The target was a PqqD family chaperone from Streptomyces, a small protein involved in lasso peptide biosynthesis. The site on it combined helical surface rich in charged side chains with neighboring strand and loop residues, several of them hydrophobic.

Target sequence: MSLRMRGDVALCETEDALVLLDERTGRYFQVNRTGALILKELMAGSSVERVAANLARTYPVTLEEASHDVKRLLDQLTEEALVVS

The starting binder was an antibody Fv: VH: EVQLLESGGGLVQPGGSLRLSCAASGFLIADSGMSWVRQAPGKGLEWVSSIGDWLNIPYYADSVKGRFTISRDNSKNTLYLQMNSLRAEDTAVYYCARKREDIPPSPSETWVWGQGTTVTVSS VL: QAVLTQPASLSASPGASASLTCTLRSGISVGSKYFYWYQQKPGSPPQYLLRYRSDSDKQQGSGVPSRFSGSKDASANAGILLISGLQSEDEADYYCMIERNKEQVFGGGTKLTVL

The two are predicted to dock like this:
């Protein structure tokens, strides 16, 4: 199941960050490096479980911590109306 | 070593303005959640403002909304708190704190506190 | 009504255990929340002790002795900081914190006296 951004949300990758522009409202969101990694993997079709497992392998966090963080990012994107379900 | 150093406190009249700085070392402020927490004399800890969740959205306590602005300059690795329309009840020690944003690249603590800078709002 | 309630003071003897509670207001569930705990000695900034969400999702602060531990009491709707083997240097103010509605909410603090 892939995460899908709303069609009028533009993504701009810079050297330091991923920026989301909500073209409907004019709001900008600067996504930090770890959030950008999570977002890109979800958009590529990785499951929450797979993304969490990769994070736990790469960073000094447990699988449970990583799973909670991935879900929190999804909730934030949903709350800001940036994604479609 | 992760360190936070606040500065910019001082004595100011009601209605005045002050900008606090928090210089960070040992980690990248751009990759971290950052908070301002204050403590009035003889009182407990009170959250003021945070920035640097996944979407870098700033949040404020109701008592400071519209008067305080949190920001950061990633090139200087420095967090700021711009305080306008200051009131006597804003008198406190202001602490800068790092909260690890769940999966940080840094090897250090979930929470690190600075030493604090004192703001006194008095006539 | 306060979101988090901590008893204002607590006393215990050296070598004993102290159980510090951090109770959520009715209508707010302890659920999947992290409880963060901080120690503050007079004249010093707060210091991070630990966080606790579950036995599989918890973290001890660097250099914090293992005699400090976190837990939850779901029936009391509370986070718990347990300090075992109390030492005189454990005398301090202890604060809990949760994140709620994008805000950080601190308890009022507990002054622990070791007699």
């Amino acid at each position: 199941m892939s995460l899908r951004m709303r069609g009028d949300v533009a993504l701009c990758e810079t050297e330091d960050a991923l920026v989301l522009l909500d073209e409907r409202t004019g709001r900008y969101f600067q996504v930090n490096r770890t959030g950008a990694l999570i977002l890109k993997e979800l958009m590529a079709g990785s499951s929450v479980e797979r993304v969490a497992a990769n994070l736990a392998r790469t960073y000094p966090v447990t699988l449970e911590e990583a799973s909670h963080d991935v879900k929190r990012l999804l909730d934030q994107l949903t709350e800001e109306a940036l994604v479609v379900s | 070593e992760v360190q936070l150093l606040e500065s910019g406190g001082g004595l100011v009249q009601p209605g005045g303005s002050l900008r606090l700085s928090c210089a960070a070392s040992g980690f990248l402020i751009a990759d971290s959640g950052m908070s301002w927490v204050r403590q009035a004399p003889g009182k407990g800890l009170e959250w003021v403002s945070s920035i640097g969740d996944w979407l870098n959205i700033p949040y404020y306590a109701d008592s400071v909304k519209g008067r305080f602005t949190i920001s950061r300059d990633n090139s200087k690795n420095t967090l700021y708190l711009q305080m306008n329309s200051l009131r006597a009840e804003d008198t406190a020690v202001y602490y800068c704190a790092r909260k690890r944003e769940d999966i940080p690249p840094s090897p250090s603590e979930t929470w690190v506190w600075g030493q604090g800078t004192t703001v006194t709002v008095s006539s | 009504q306060a979101v988090l309630t901590q008893p204002a003071s607590l006393s215990a003897s050296p070598g004993a255990s102290a159980s510090l509670t951090c109770t959520l207001r009715s209508g707010i569930s302890v659920g999947s929340k992290y409880f963060y705990w901080y120690q503050q000695k007079p004249g010093s900034p707060p210091q991070y002790l630990l966080r606790y969400r579950s036995d599989s999702d918890k973290q001890q602060g660097s250099g914090v002795p293992s005699r400090f531990s976190g837990s939850k009491d779901a029936s009391a709707n509370a986070g718990i900081l347990l300090i075992s083997g109390l030492q005189s240097e454990d005398e301090a103010d202890y604060y809990c914190m949760i994140e709620r509605n994008k805000e950080q909410v601190f308890g009022g603090g507990t002054k622990l006296t070791v007699l």

All structures and outcomes here were computed, so each verdict reflects a modelled interface and no measurement of affinity. Residues are numbered sequentially along each chain, without an antibody numbering scheme. Each mutant was made from the best design so far and compared with it.

The first mutant, heavy-chain R100M in CDR-H3, was predicted to bind worse than the starting design. The arginine had only grazed target P60, V61 and E65, and the methionine mutant could not be placed reliably on the target. Losing a positive charge near E65 may have mattered, but such faint contacts did not settle the cause.

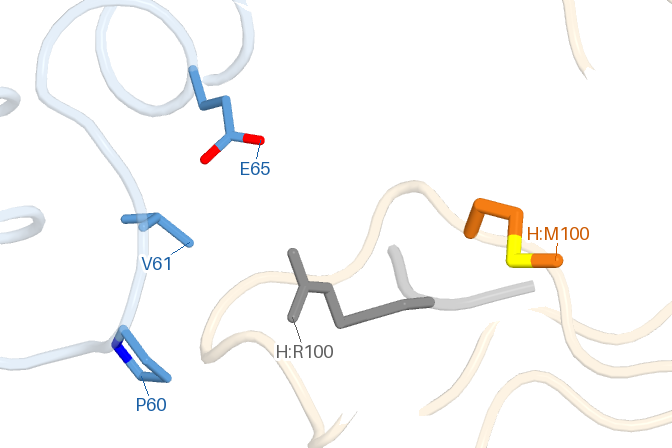
Heavy-chain R100M, laid onto the earlier pose, is shown with the old side chain in gray, the new one in orange, and target P60, V61 and E65 in blue. These views use one predicted model apiece and draw its polar contacts as dashes; the text goes by what most predictions agree on, which may be fewer bonds.

Light-chain S56N, in CDR-L2, left predicted binding about the same. Serine had brushed target T62 and E64, whereas the longer asparagine rested against E64. Elsewhere, heavy-chain K99 came near the like charge of target R72. The closer contact brought no net benefit, and the change was not kept.

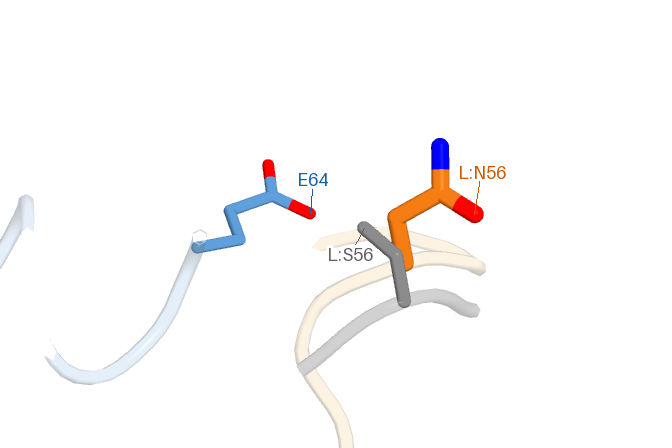
Light-chain S56N is shown beside target E64.

The light-chain framework change R51Y gave a predicted loss. Arginine had formed a salt bridge with target E65, which a neutral tyrosine cannot reproduce. The mutant had no dependable modelled orientation, so the missing charge pair was a likely explanation only.

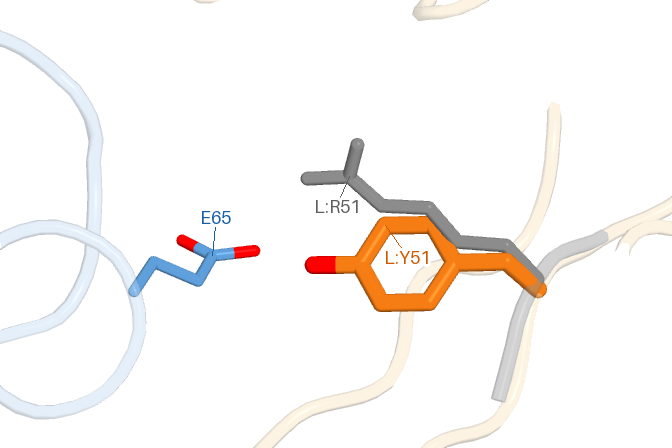
Light-chain R51Y, overlaid on the earlier pose, is shown with target E65.

In CDR-L1, light-chain Y34N was predicted to diminish binding. The tyrosine ring had lain against target H68, and with asparagine the arrangement of the complex became uncertain. This mutant alone could not distinguish the cost of removing the ring from that of introducing an amide.

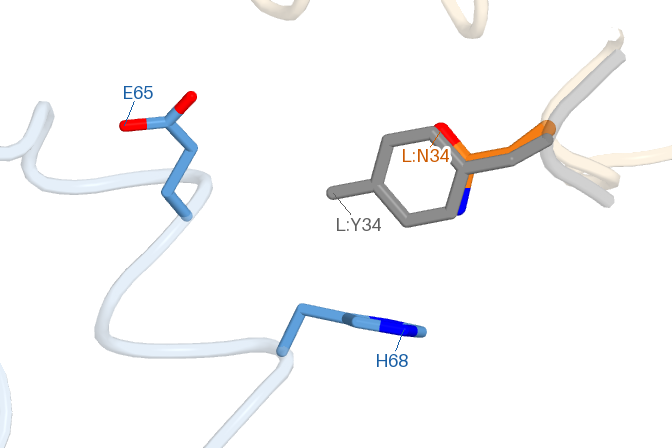
Light-chain Y34N appears with target E65 and H68.

Heavy-chain L55T, in CDR-H2, produced a large predicted loss. Leucine had nestled among target F29, Q76 and L77, a largely hydrophobic patch. Threonine is shorter, branches close to the backbone and carries a hydroxyl, so it probably covered that patch poorly, although no trustworthy model of its contacts emerged.

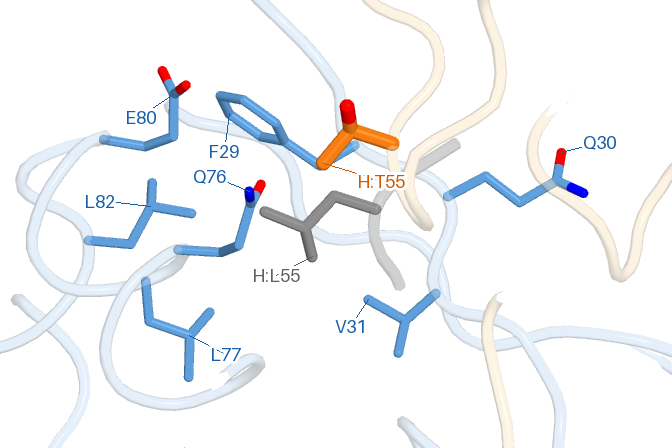
Heavy-chain L55T is shown among target residues including F29, V31, Q76 and L77.

Two residues along, heavy-chain I57A was predicted to bind far worse. Isoleucine had pressed against target F29 and E80, and the alanine mutant did not settle into a convincing complex. A lone methyl group presumably could not replace the nonpolar surface that isoleucine had offered the F29 ring.

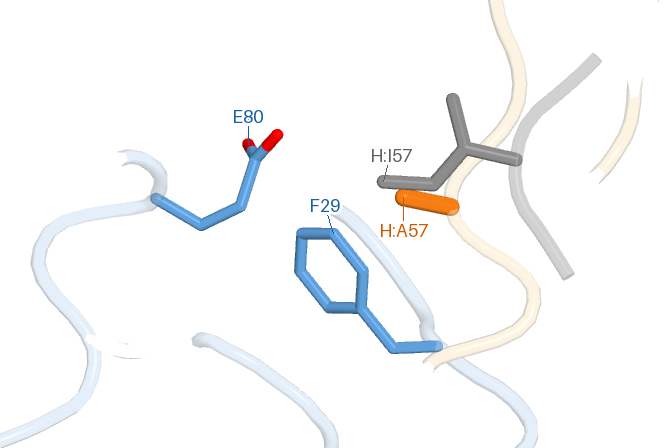
Heavy-chain I57A is drawn next to target F29 and E80.

Between those positions, heavy-chain N56L made little difference to predicted binding. Asparagine had hydrogen-bonded to the backbone of target Q30, while leucine simply leaned on that residue. Heavy-chain W54 gained hydrogen bonds to target D69 and Q76, and heavy-chain R100 gained a salt bridge with D69. These may have offset the lost bond, and the starting design stayed in place.

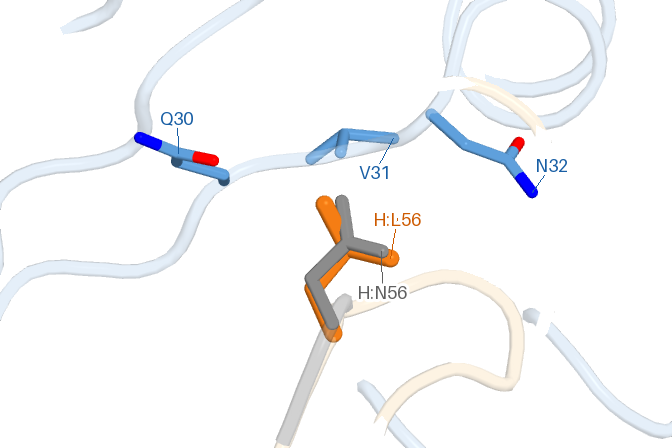
Heavy-chain N56L is shown along target Q30, V31 and N32.

A predicted loss followed from light-chain R53Q in CDR-L2. Arginine had lain against target E64 and H68 and formed a salt bridge with E64. Glutamine retains polarity but has less reach and no charge, which plausibly suited this acidic spot less well. Its own contacts could not be assigned with confidence.

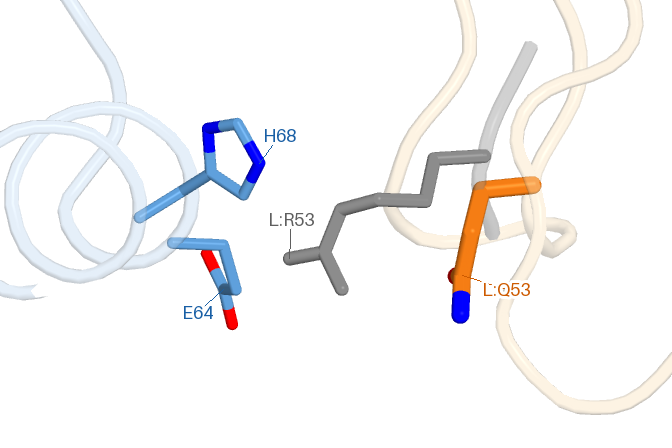
Light-chain R53Q appears beside target E64 and H68.

Heavy-chain L55N was predicted to diminish binding sharply. Leucine had contacted target F29, Q76 and L77, whereas the mutant's placement was unresolved. Asparagine is close to leucine in size but polar, so together with the threonine result it suggested that this position needed hydrophobic character.

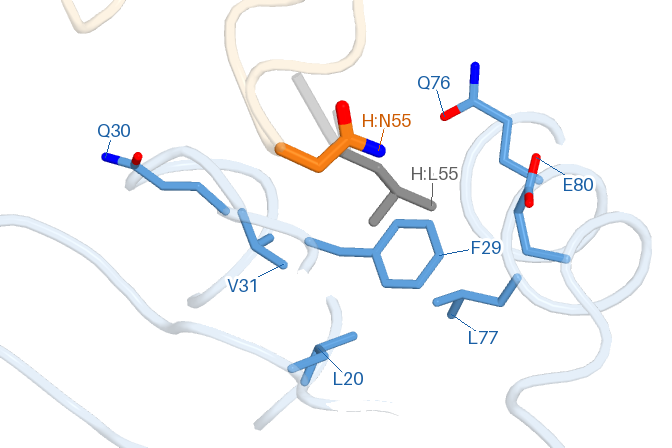
Heavy-chain L55N, laid onto the earlier pose, is shown with target residues including F29, Q76 and L77.

With heavy-chain I103V in CDR-H3, predicted binding was essentially unchanged. Isoleucine had made a backbone hydrogen bond to target T34 and touched target T34, L55, Y59, V61 and D69. Valine, one carbon smaller, kept only the packing against target T34, L55 and D69. The other contacts apparently contributed little, and the change was not adopted.

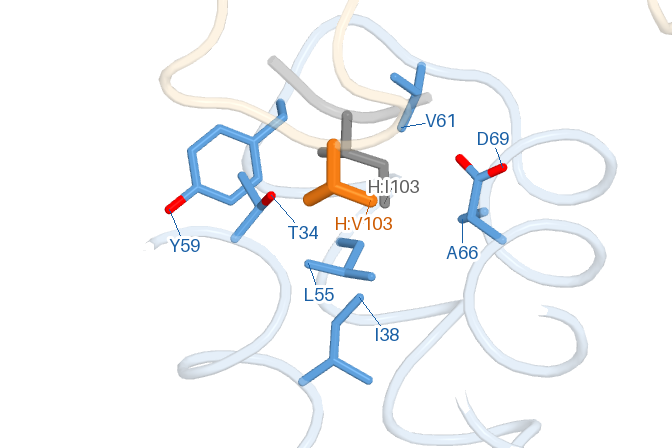
Heavy-chain I103V is shown amid target residues including T34, L55, Y59, V61 and D69.

Light-chain Y34S was neutral in the prediction. Serine gave up the tyrosine's contact with target H68 and made no lasting contact of its own. The ring therefore seemed dispensable, and its removal could not by itself account for the earlier loss with asparagine. The contacts did not explain why the two small polar residues differed. Tyrosine was retained.

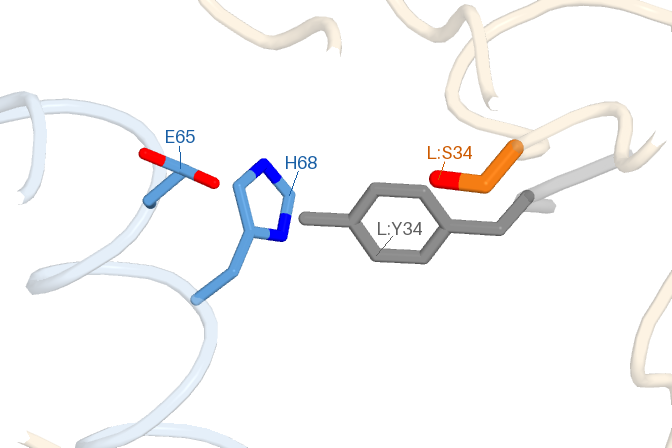
Light-chain Y34S is drawn with target E65 and H68.

Heavy-chain W54L, in CDR-H2, was predicted to boost binding, and this mutant became the best design so far. Tryptophan had spread across target T34, G35, I38, D69, R72, L73 and Q76. Leucine still touched T34, R72, L73 and Q76 and preserved the hydrogen bond between the loop's backbone and that of target N32. Its neighbor, heavy-chain L55, now reached target L73 as well. The smaller hydrophobic side chain may have let the loop seat more comfortably, even while touching less of the target itself.

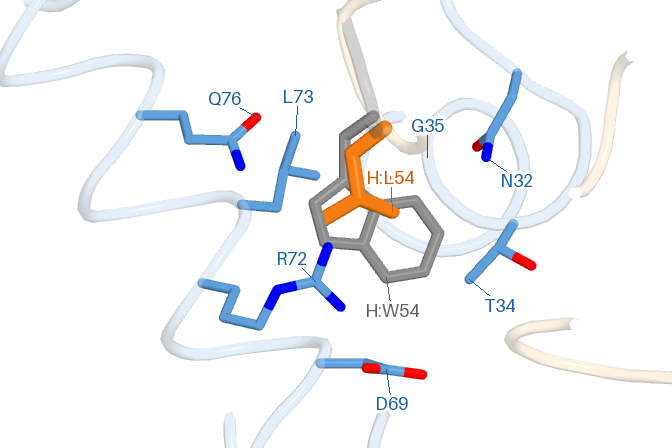
Heavy-chain W54L is shown against target residues including N32, T34, R72, L73 and Q76.

On that background, heavy-chain I103R gave a large predicted gain and was carried forward with W54L. Isoleucine had contacted target T34, L55 and Y59, with a backbone hydrogen bond to T34. Arginine instead lay against target H68 and formed a salt bridge with D69, despite the nearby positive charge of target R72.

The binder also shifted. Heavy-chain A30 gained a backbone hydrogen bond to target N32, heavy-chain D102 lost its contacts with target N32 and T34, and light-chain R51 lost its salt bridge with target E65. A long, positive side chain probably suited the acidic helix, although the benefit could not be pinned on one contact amid this rearrangement.

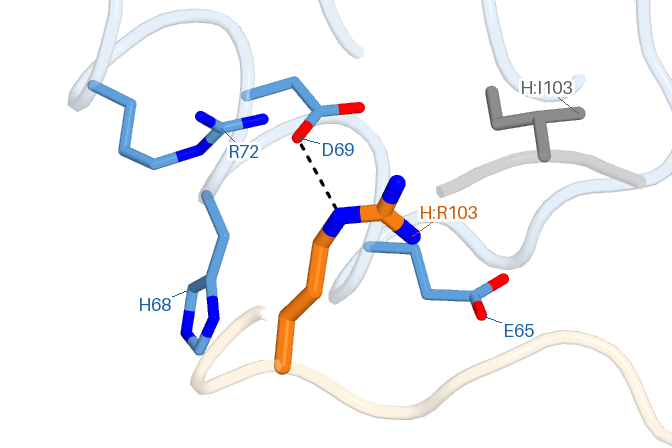
Heavy-chain I103R is shown with target E65, H68, D69 and R72, with the old binder laid onto the new pose.

At the same position, heavy-chain R103P was predicted to bind much worse. The contact with target H68 and the salt bridge with D69 disappeared, and proline found no stable partner. The backbone bond from heavy-chain A30 to target N32 also went. Proline lacks arginine's reach and charge, and its ring may also have constrained the loop unfavorably.

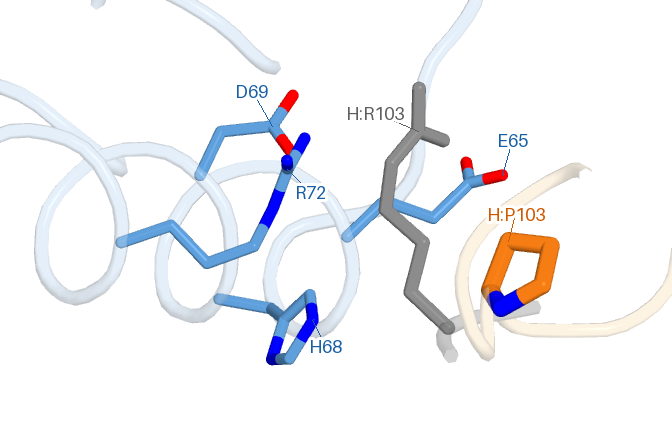
Heavy-chain R103P appears with target E65, H68, D69 and R72.

Farther along CDR-H3, heavy-chain P105L brought a large predicted loss. Proline had made no persistent target contact, while leucine reached target R33 and Y59 in a shifted complex. Heavy-chain R103 moved from target H68 to V61 and E65, and heavy-chain D102 gained a hydrogen bond to target T34. Meanwhile, heavy-chain A30 lost its bond to target N32, and heavy-chain E101 stopped packing against target R72. Proline may thus have served by shaping the loop, a role that new contacts did not replace.

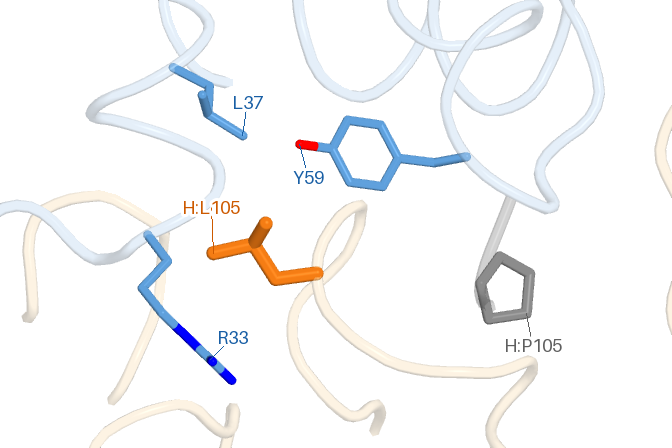
Heavy-chain P105L is shown near target R33, L37 and Y59, with the old binder overlaid on the new pose.

Back in CDR-H2, heavy-chain L54S was predicted to diminish binding greatly. Serine kept the backbone bond with target N32 but lost leucine's packing against target T34, R72 and L73. The binder moved, gaining hydrogen bonds to target Q30 and Q76 while losing other contacts, including the bond from heavy-chain A30 to N32. Set beside tryptophan and leucine, serine suggested that this position did best with moderate hydrophobic bulk.

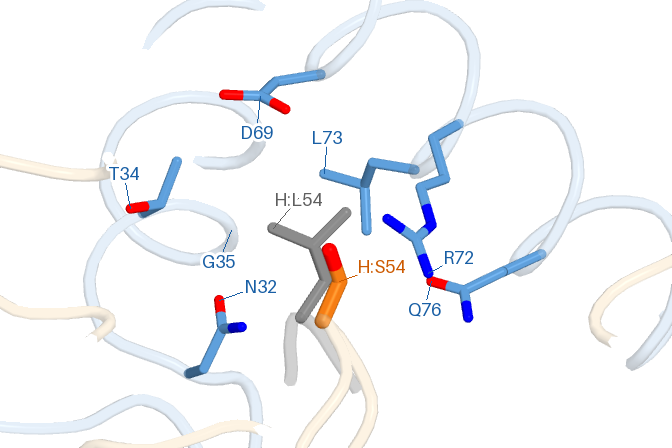
Heavy-chain L54S is drawn among target residues including N32, T34, R72 and L73.

Heavy-chain N56S was predicted to bind better, and it joined W54L and I103R in the best design so far. In this background, asparagine had merely rested against target Q30. Serine kept that contact and hydrogen-bonded to the Q30 backbone through both its own backbone and its hydroxyl. In CDR-H3, heavy-chain R103 and P104 gained contacts with target E65 and E64, respectively. A small polar residue plausibly allowed a closer approach to the strand than asparagine or leucine, although leucine had been tried in a different background.

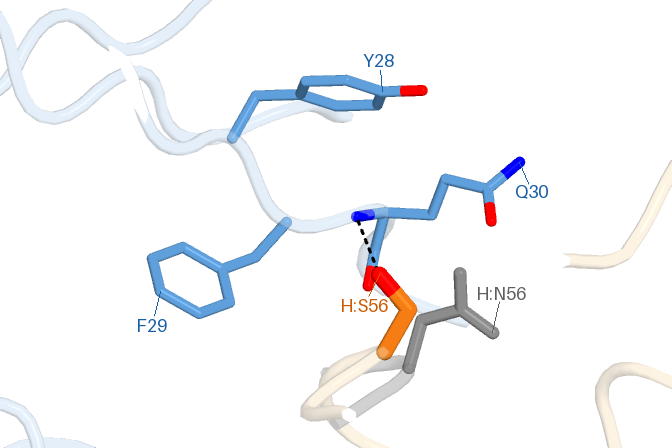
Heavy-chain N56S is shown alongside target Y28, F29 and Q30.

In CDR-L3, light-chain K102L led to a large predicted loss. Lysine had formed a salt bridge with target E79, whereas leucine made no consistent contact with the target. The charge pair was probably an important anchor that a nonpolar side chain could not supply.

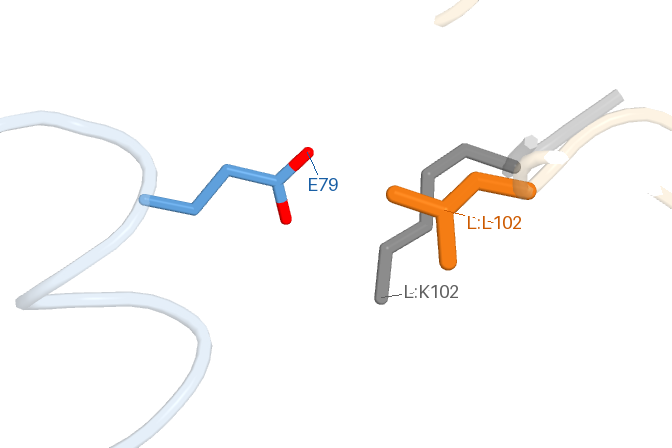
Light-chain K102L appears beside target E79.

The best design overall carried heavy-chain W54L, N56S and I103R, with the light chain unchanged. It was predicted to bind far better than the starting design, and its interface was modelled with confidence.

Final sequences: VH: EVQLLESGGGLVQPGGSLRLSCAASGFLIADSGMSWVRQAPGKGLEWVSSIGDLLSIPYYADSVKGRFTISRDNSKNTLYLQMNSLRAEDTAVYYCARKREDRPPSPSETWVWGQGTTVTVSS VL: QAVLTQPASLSASPGASASLTCTLRSGISVGSKYFYWYQQKPGSPPQYLLRYRSDSDKQQGSGVPSRFSGSKDASANAGILLISGLQSEDEADYYCMIERNKEQVFGGGTKLTVL

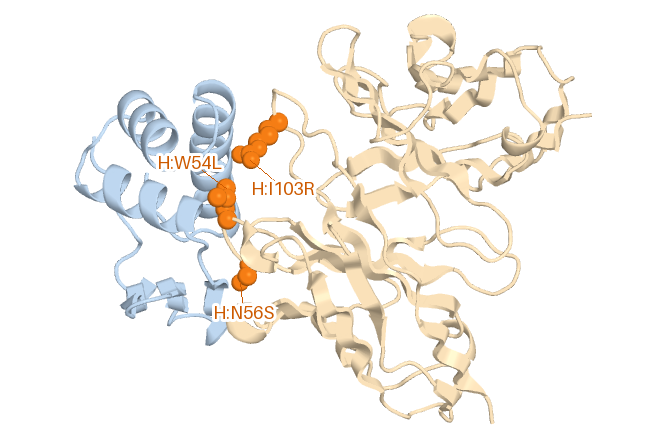
The whole final complex is shown with the target in pale blue, the binder in pale orange and the side chains that differ from the start as orange spheres.

Against this target, the predictions favored a CDR-H2 that combined hydrophobic packing with backbone hydrogen bonds. Heavy-chain position 54 did best with leucine, lying against target T34, R72 and L73 while its backbone paired with N32. Heavy-chain L55 and I57 supplied substantial aliphatic side chains for the patch around target F29, V31, L73 and L77. Between them, a small serine at position 56 suited the backbone of target Q30.

Around that core, the predictions favored complementary charges: arginine at heavy-chain 103 for target D69, and lysine at light-chain 102 for target E79. Heavy-chain D31 also paired with target R33, and heavy-chain D53 and E101 with target R72, although no mutant tested those positions. Proline was preferred to leucine at heavy-chain 105 but was strongly disfavored at 103. The other changes to avoid, by these predictions, were small or polar replacements at heavy-chain 54, 55 and 57 and the removal of positive charges facing the target's acidic residues.